# A Nanobody Meets a CarD Family Transcriptional Regulator, One Substitution at a Time

The target is a bacterial CarD family transcriptional regulator: MYDVGDKVVYPHHGAGTVVKKEKREVLGEQREYLTIKILHNDMTVQVPSENADKVGLRRVIGEKEIGGVLTALTGVSTEMPKNWNRRFKHNRDKMKTGDILELAEVVRNLALRDREKGLSTGEKQMFVKAKKILASELMYAKDMDEETCADWLEEVLASDSPPKKKPAAKKKAAAAATA

The starting binder, a nanobody whose residues are numbered sequentially from the first: DVQLVESGGGLVQAGGSLRVSCAASGRTSIIAIMGWFRQAPGKEREFVAAIAFEGGPLYYADSVKGRFTISRDSAKNTVYLQMNSLKPEDTAVYYCAASPRKDTGGLYEPGFYDYWGQGTQVTVSS

Predicted structure:
């Protein structure tokens, strides 16, 4: 299912690259492992290939899915539990799904809550982590470096509507160079 | 209500190999993740490796990847750390840790783990 070089997303850890596939004998049985290098924290994870879907491993989204992410990041907040413990679990569970739209929803809801009420220490840590995970996938999906993606994400979160898609940032520099 | 006992530490020459193990007893059914941390004198406890019981993913710190292998024998409630190509900077007390939490995103932090062993010394001579 997955091959060396595939750009993937691992729940709670963000985007990474499959760097190795190898068979090992474990307790008398042959088992294939995928080795994944996680981008944002430089962690190495080895996942039994047969359990890849069970643990939520998936490929990085394509360009057509980015519009849905932008809509989620700029939309009105969805309802969160008022009780801190339930709200923390609610957001953590959404992050666990590995679904980029669920993650975008968590990021947007926490961003809006921070503007209106402020975040607890645990919520601030979750917010930072959620943004890093989301940004790590968007780096691959939009082919952006880390600094550009982080700036883009903060700009989007400050907005109350999806930004219009710009066809070429490179053309902006070329147009300025025409004399 | 979970007890962890490390064994297998010792003295080994640089380039050598050593295997440490951690046996869990008590309420072992609540354990979702087991891992290894290490602490050199005067340093903070640092993450080495972990195994999540659900799905069997293995996690390694960058400093030990390719040299250390974590494995689990669930029939014996025991986790192993095979350490190859040892370096003097691997010298430390190695601690086994266990957690009932299934959310693997925090597993590299010591605070993620509720249960700790007393540690086993690994010394790598040059």
């Amino acid at each position: 299912m997955y091959d060396v070089g595939d750009k993937v997303v691992y729940p709670h850890h963000g985007a990474g690259t499959v760097v190795k596939k190898e068979k090992r004998e474990v307790l008398g049985e042959q088992r294939e492992y995928l080795t994944i290098k996680i981008l944002h924290n430089d962690m190495t994870v080895q996942v039994p290939s047969e359990n890849a879907d069970k643990v939520g491993l998936r490929r990085v989204i394509g360009e057509k899915e980015i519009g849905g992410v932008l809509t989620a990041l700029t939309g009105v907040s969805t309802e969160m539990p008022k009780n801190w413990n339930r709200r923390f679990k609610h957001n953590r569970d959404k992050m666990k799904t590995g679904d980029i739209l669920e993650l975008a929803e968590v990021v947007r809801n926490l961003a809006l809550r921070d503007r209106e009420k402020g975040l607890s220490t645990g919520e601030k840590q979750m917010f930072v982590k959620a943004k890093k995970i989301l940004a790590s996938e968007l780096m691959y999906a939009k082919d952006m470096d880390e600094e550009t993606c982080a700036d883009w994400l903060e700009e989007v979160l400050a907005s109350d509507s999806p930004p219009k898609k710009k066809p070429a940032a490179k053309k902006k520099a070329a147009a300025a160079a025409t004399a | 209500d979970v007890q962890l006992v490390e064994s297998g530490g010792g003295l080994v020459q640089a380039g050598g190999s050593l295997r440490v193990s951690c046996a869990a007893s008590g309420r072992t059914s609540i354990i979702a993740i087991m891992g290894w941390f290490r602490q050199a004198p005067g340093k903070e406890r640092e993450f080495v490796a972990a195994i999540a019981f659900e799905g069997g993913p293995l996690y390694y710190a960058d400093s030990v990847k390719g040299r250390f292998t974590i494995s689990r024998d669930s029939a014996k409630n025991t986790v192993y750390l095979q350490m190859n190509s040892l370096k003097p900077e691997d010298t430390a007390v190695y601690y086994c840790a266990a957690s009932p939490r299934k959310d693997t995103g925090g597993l590299y932090e010591p605070g993620f783990y509720d249960y700790w062993g007393q540690g086993t010394q690994v010394t790598v001579s040059s």

Structures and outcomes alike are computed here: each verdict comes from predicted interface scores, not from a measured affinity.

## Gly105Gln

What does Gly105Gln, in CDR3, do to the binder's affinity for the target? It is predicted to lower it, so the starting design remains the baseline. Binder Gly105 only grazes target His12 and His13. Gln105 reaches more, lying against His12 and Lys129. The contacts therefore don't explain the loss; a longer side chain that touches more is not automatically an improvement.

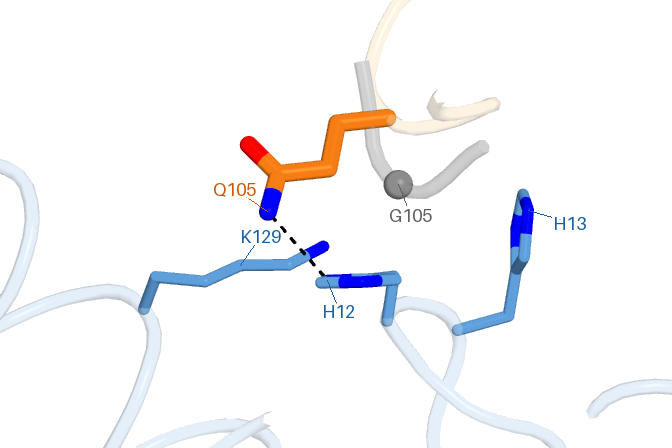
Gly105Gln in close-up, with the old side chain gray, the new one orange, and target residues His12, His13 and Lys129 blue. The close-ups each come from a single predicted structure, whose polar contacts are dashed; the discussion ignores those that don't recur across predictions.

## Leu58Asn

Suppose we introduce Leu58Asn in CDR2. What happens to binding? It decreases, by the prediction, and the baseline stands. Binder Leu58 rests its side chain on target Tyr33, while its backbone hydrogen-bonds with the backbone of Gln46. Asn58 keeps the backbone bond but loses the Tyr33 contact. Probably the smaller, polar side chain is a poor replacement for a greasy one beside an aromatic ring.

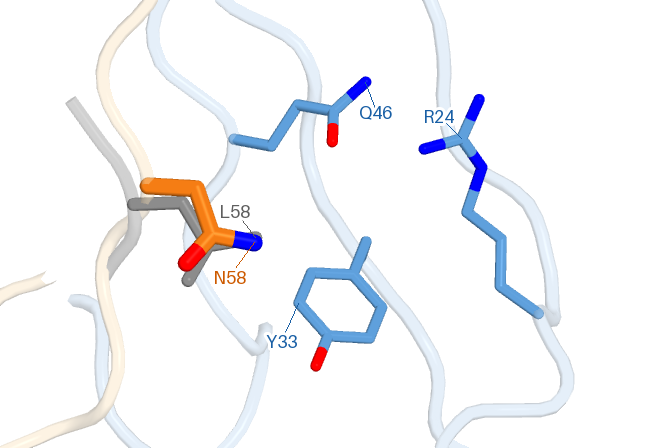
Leu58Asn in close-up, with target residues Arg24, Tyr33 and Gln46.

## Leu58Lys

Should Leu58Lys, at the same CDR2 position, be considered a gain-of-binding variant? No, it is predicted to lose binding, and heavily; the baseline is unchanged. Leu58 offers target Tyr33 a nonpolar surface. With Lys58 the model settles on no reliable arrangement, so there are no new contacts to interpret. A likely reason is that a positive charge replaces that nonpolar surface, with target Arg24 also nearby.

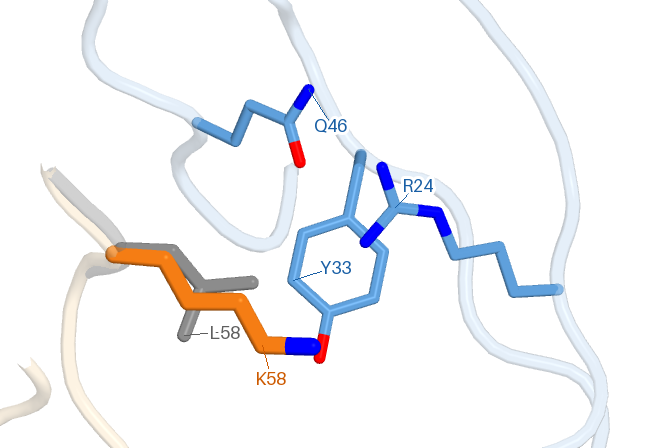
Leu58Lys in close-up, the variant laid onto the earlier design's pose, with target residues Arg24, Tyr33 and Gln46.

## Tyr59His/Gly105Val

With Tyr59His in CDR2 and Gly105Val in CDR3 together, does the binder become less sticky toward the target? Yes, much less sticky, according to the prediction, and the baseline holds. Binder Tyr59 hydrogen-bonds to target Tyr10 and also covers His13 and Val45; Gly105 has only light contact with His12 and His13. The pair yields no trustworthy pose. Losing the larger aromatic ring of Tyr59 may matter, but the two substitutions cannot be separated.

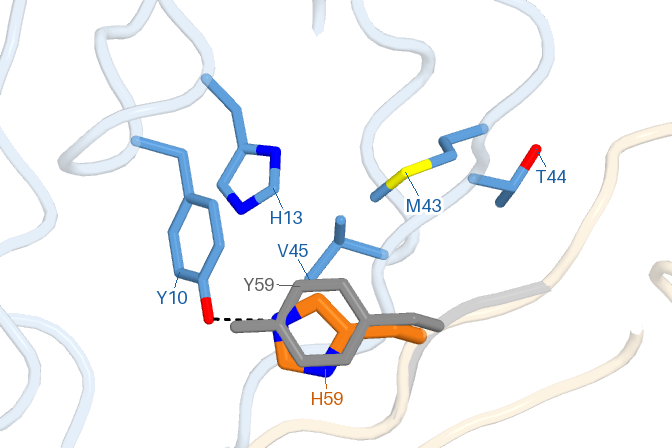
Tyr59His, from the Tyr59His/Gly105Val candidate, in close-up with target residues Tyr10, His13, Met43, Thr44 and Val45.

## Tyr59Glu

What does Tyr59Glu alone do to the binder's affinity for the target? It is predicted to lower it sharply, leaving the baseline in place. The tyrosine sits among target Tyr10, His13 and Val45, with a hydrogen bond to Tyr10. For Glu59 the predicted placement is too uncertain to read. The inference is simple: a negative charge without an aromatic ring suits this largely aromatic and nonpolar surface badly.

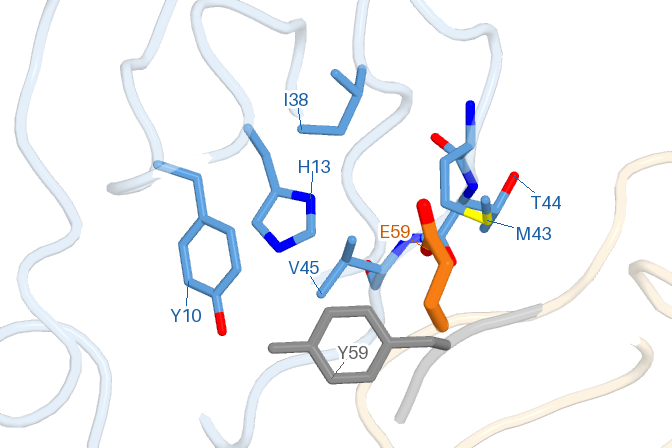
Tyr59Glu in close-up, the variant laid onto the earlier design's pose, with target residues Tyr10, His13, Ile38, Met43, Thr44 and Val45.

## Gly55Pro

Now take Gly55Pro, in CDR2. What happens to binding? The prediction is a decrease, and the baseline does not move. The backbone of binder Gly55 hydrogen-bonds to target Asn51, and Pro55 preserves that bond. It even adds contact with target Arg31. Nothing in this list accounts for the poorer result, so the cause stays open.

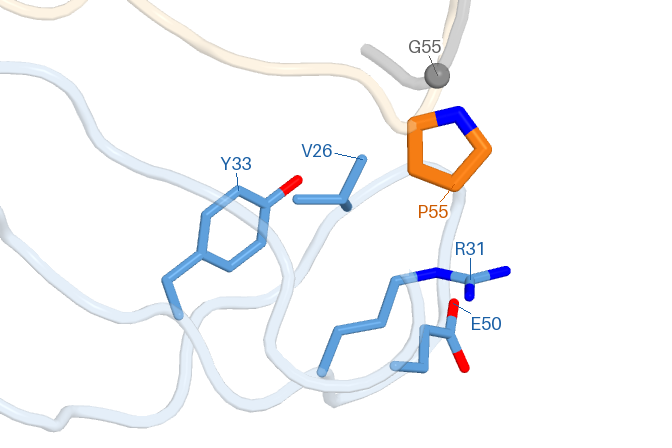
Gly55Pro in close-up, the old binder laid onto the new pose, with target residues Val26, Arg31, Tyr33 and Glu50.

## Pro57Lys

Should Pro57Lys, also in CDR2, be considered a gain-of-binding variant? No, the prediction is a large loss of binding, and the baseline survives. Binder Pro57 sits against target Val55, a small nonpolar contact. Lys57 brings a long, charged side chain, and the model no longer commits to a binding arrangement. Charge beside a nonpolar patch is the probable problem.

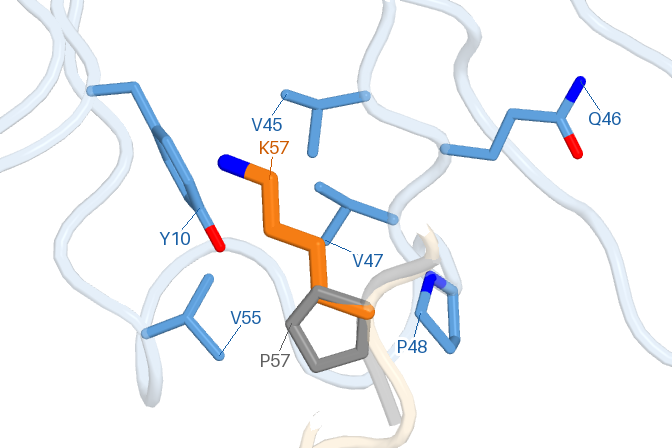
Pro57Lys in close-up, the variant laid onto the earlier design's pose, with target residues Tyr10, Val45, Gln46, Val47, Pro48 and Val55.

## Asp103Pro

With Asp103Pro, in CDR3, does the binder become less sticky toward the target? Yes, far less, as predicted, so the baseline carries on. Binder Asp103 both touches target His12 and hydrogen-bonds to it. Pro103 has neither the negative charge nor the polar side chain, which may be why the contact fails. The new pose is too doubtful to show what replaces it.

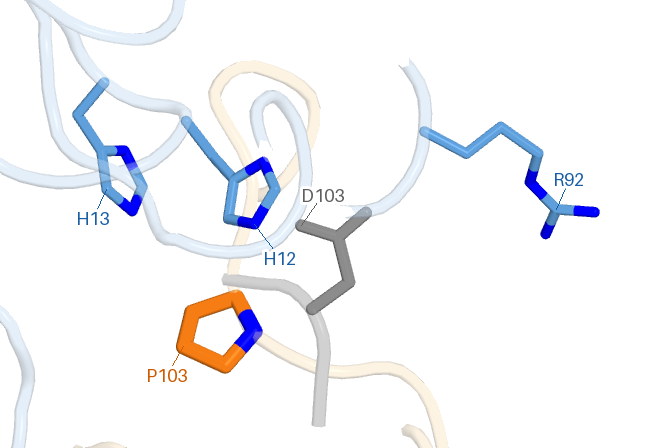
Asp103Pro in close-up, with target residues His12, His13 and Arg92.

## Tyr59Phe

What does Tyr59Phe, which removes only a hydroxyl group, do to the binder's affinity for the target? It is predicted to lower it, and the baseline is kept. Phe59 still lies against target Tyr10, His13 and Val45, so the aromatic contact survives. What disappears is the hydrogen bond to Tyr10, a plausible reason for the drop in this background.

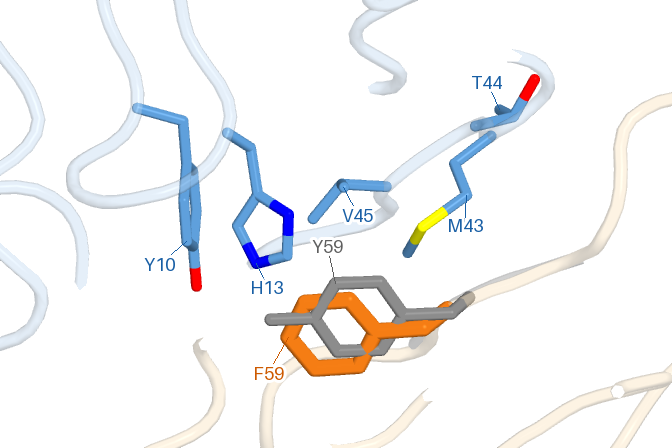
Tyr59Phe in close-up, with target residues Tyr10, His13, Met43, Thr44 and Val45.

## Leu58Thr/Gly105Lys

Let us combine Leu58Thr in CDR2 with Gly105Lys in CDR3. What happens to binding? It is expected to fall steeply, and the baseline remains. Leu58 contributes its side-chain contact with target Tyr33 and its backbone bond with Gln46; Gly105 contributes little. No dependable pose emerges for the pair. Thr58 is smaller and more polar than leucine, while Lys105 adds positive charge near target Lys129; either could hurt, and this candidate cannot say which does.

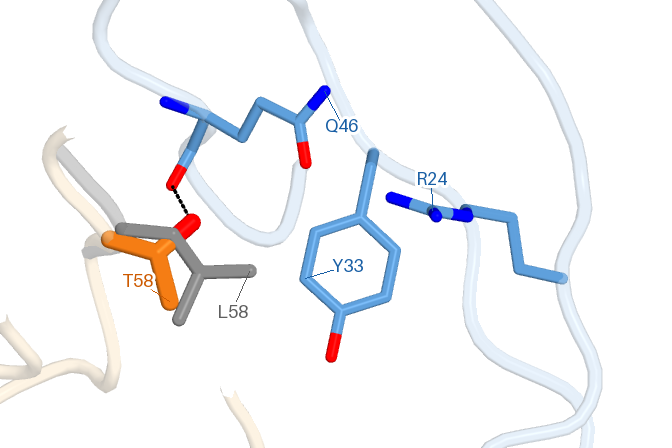
Leu58Thr, from the Leu58Thr/Gly105Lys candidate, in close-up with target residues Arg24, Tyr33 and Gln46.

## Tyr59Phe/Asp103Lys

Should Tyr59Phe/Asp103Lys, joining CDR2 and CDR3 changes, be considered a gain-of-binding variant? No, it loses binding by a wide margin in the prediction, and the baseline persists. Tyr59 gives up its hydroxyl, and Asp103, the partner of target His12, becomes positively charged. The resulting pose is unreliable. Tyr59Phe alone has a less severe predicted loss, so the charge reversal at 103 probably adds to the damage, though it is not tested by itself.

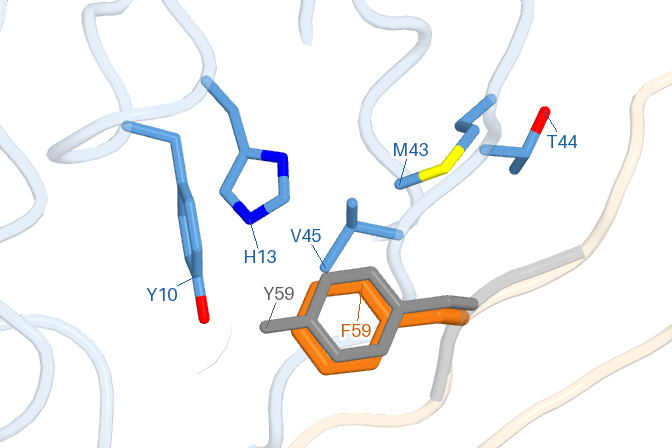
Tyr59Phe, from the Tyr59Phe/Asp103Lys candidate, in close-up with target residues Tyr10, His13, Met43, Thr44 and Val45.

## Pro57Phe

With Pro57Phe, does the binder become less sticky toward the target? Yes, much less sticky in the prediction, and the baseline stays. Pro57 touches target Val55, and phenylalanine is nonpolar too, so greasiness alone is evidently not enough. Its greater bulk may be the difficulty, but the model gives no firm pose to confirm that.

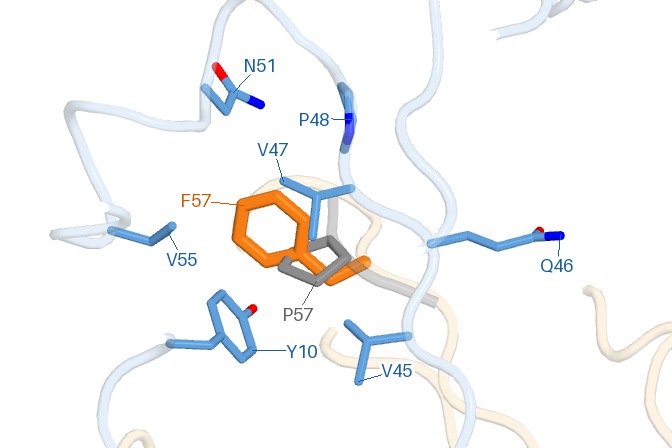
Pro57Phe in close-up, with target residues Tyr10, Val45, Gln46, Val47, Pro48, Asn51 and Val55.

## Tyr59Lys

What does Tyr59Lys do to the binder's affinity for the target? The prediction lowers it severely, and the baseline is retained. Again the hydrogen bond to target Tyr10 and the ring covering His13 and Val45 are at stake, and again the modelled placement is unsettled. Lysine, like glutamate here, substitutes charge for an aromatic ring, a likely mismatch whichever sign the charge carries.

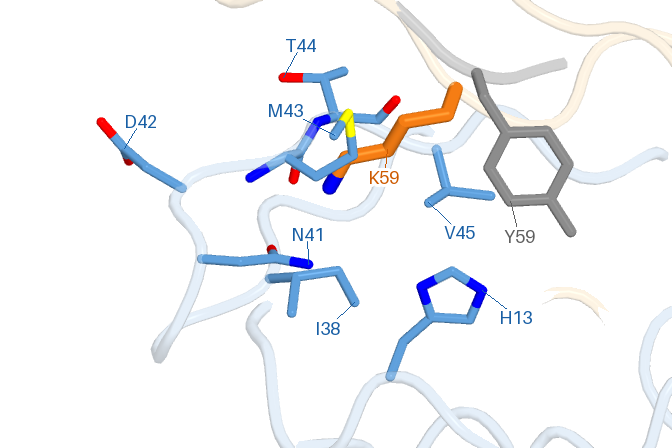
Tyr59Lys in close-up, the variant laid onto the earlier design's pose, with target residues His13, Ile38, Asn41, Asp42, Met43, Thr44 and Val45.

## Tyr59Phe/Tyr108Asp

Picture Tyr59Phe again, now joined by Tyr108Asp in CDR3. What happens to binding? It is predicted to increase, and this candidate becomes the new baseline. Phe59 keeps target Tyr10, His13 and Val45 and adds Met43; Asp108 still touches Met43, as Tyr108 does. Yet Asp103 loses its contacts with His12, so the tally is mixed and doesn't fully explain the gain. Tyr59Phe alone is predicted to do worse, so the benefit depends on Tyr108Asp being present, but whether that change suffices alone is untested.

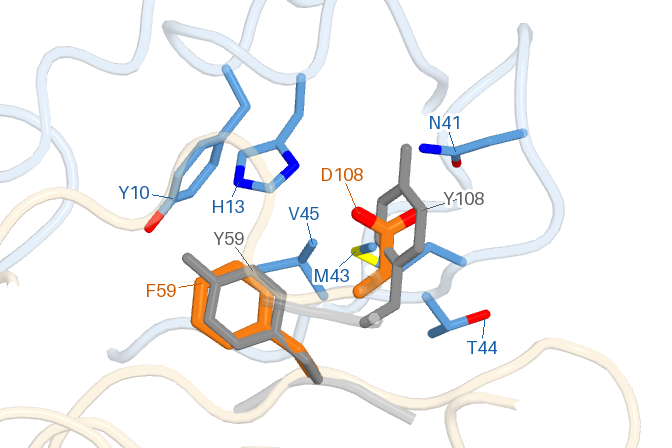
Tyr59Phe/Tyr108Asp in close-up, with target residues Tyr10, His13, Asn41, Met43, Thr44 and Val45.

## Gly55Tyr

Should Gly55Tyr, made on this new baseline, be considered a gain-of-binding variant? Yes, it is predicted to gain binding, and it becomes the baseline in turn. Gly55 has only slight contacts with the target. Tyr55 lies across target Asn51, Lys54 and Val55, and its backbone hydrogen-bonds to Asn51. A large aromatic side chain probably helps by covering surface that glycine leaves bare.

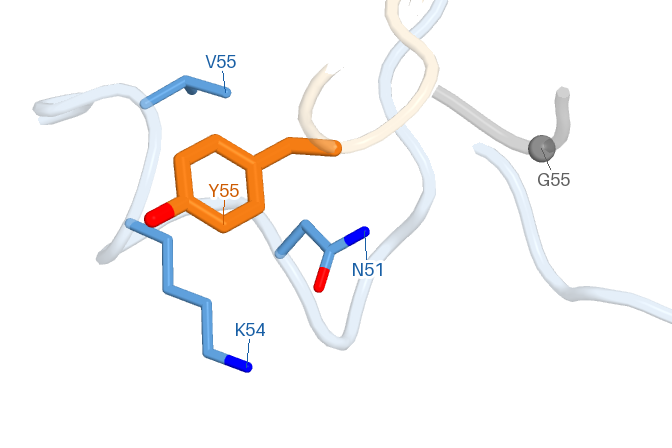
Gly55Tyr in close-up, the old binder laid onto the new pose, with target residues Asn51, Lys54 and Val55.

## Pro57Val

With Pro57Val, does the binder become less sticky toward the target? No, it is predicted to be about equally sticky, so the baseline is not replaced. Pro57 touches target Val55, whereas Val57 shifts to Tyr10 and Val47. One small nonpolar side chain stands in for another, which may be why little changes.

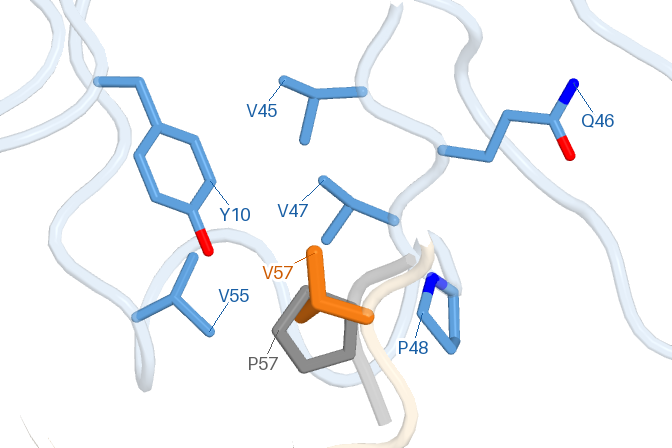
Pro57Val in close-up, with target residues Tyr10, Val45, Gln46, Val47, Pro48 and Val55.

## Gly106Asp

What does Gly106Asp, in CDR3, do to the binder's affinity for the target? It is predicted to raise it by a large margin, making this candidate the new baseline. Gly106 scarcely meets target Lys129. Asp106 forms salt bridges with both Arg92 and Lys129, and the backbone of neighbouring Gly105 gains a hydrogen bond to Lys129. Negative charge facing two positive residues is the likely reason.

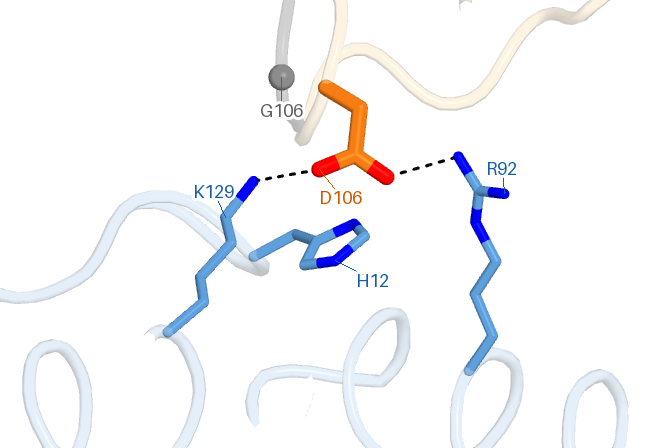
Gly106Asp in close-up, with target residues His12, Arg92 and Lys129.

## The design that results

The last baseline is the overall best, predicted to be far better than the start. It carries Gly55Tyr/Tyr59Phe/Gly106Asp/Tyr108Asp: DVQLVESGGGLVQAGGSLRVSCAASGRTSIIAIMGWFRQAPGKEREFVAAIAFEYGPLFYADSVKGRFTISRDSAKNTVYLQMNSLKPEDTAVYYCAASPRKDTGDLDEPGFYDYWGQGTQVTVSS

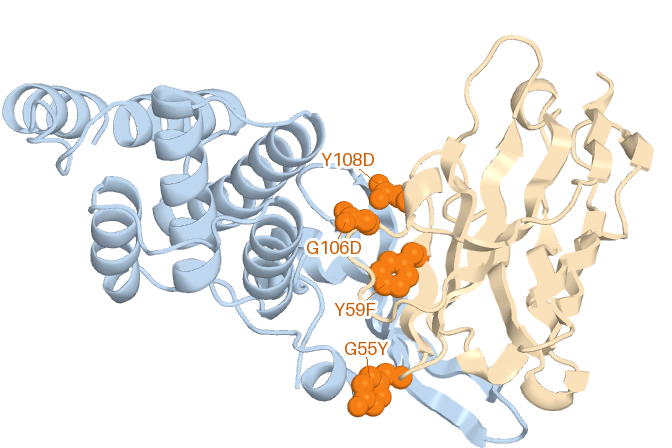
The whole final complex, target pale blue and binder pale orange, with the side chains that differ from the start shown as orange spheres.

## What this target wants from a binder

The predictions favor a binder that matches two different surfaces. Toward target Tyr10, His13, Met43 and Val45, position 59 needs an aromatic side chain. Tyrosine is preferred over phenylalanine in the starting background, while phenylalanine works alongside Asp108; glutamate and lysine are strongly disfavored. Position 58 favors leucine over asparagine or lysine, and its backbone bond with target Gln46 persists in the final design. Position 57 favors something small and nonpolar, proline or valine, rather than lysine or bulky phenylalanine. At position 55, tyrosine covers target Asn51, Lys54 and Val55 to predicted advantage, whereas proline is unfavorable in the earlier background.

The other surface is positively charged. Asp106 answers target Arg92 and Lys129, and is the clearest single gain predicted. Asp103 is worth keeping for target His12: proline there is strongly disfavored, and lysine fares badly in a pair. Position 105 is best left as glycine on present evidence, since glutamine is predicted to hurt, though valine and lysine appear only in combinations. Asp108 belongs to a favorable pair, but its own share is unknown.

So the predictions advise against putting charge into the aromatic and nonpolar patch, or positive charge near Arg92 and Lys129. They also caution against counting contacts alone: Gly105Gln and Gly55Pro both add some and still come out worse.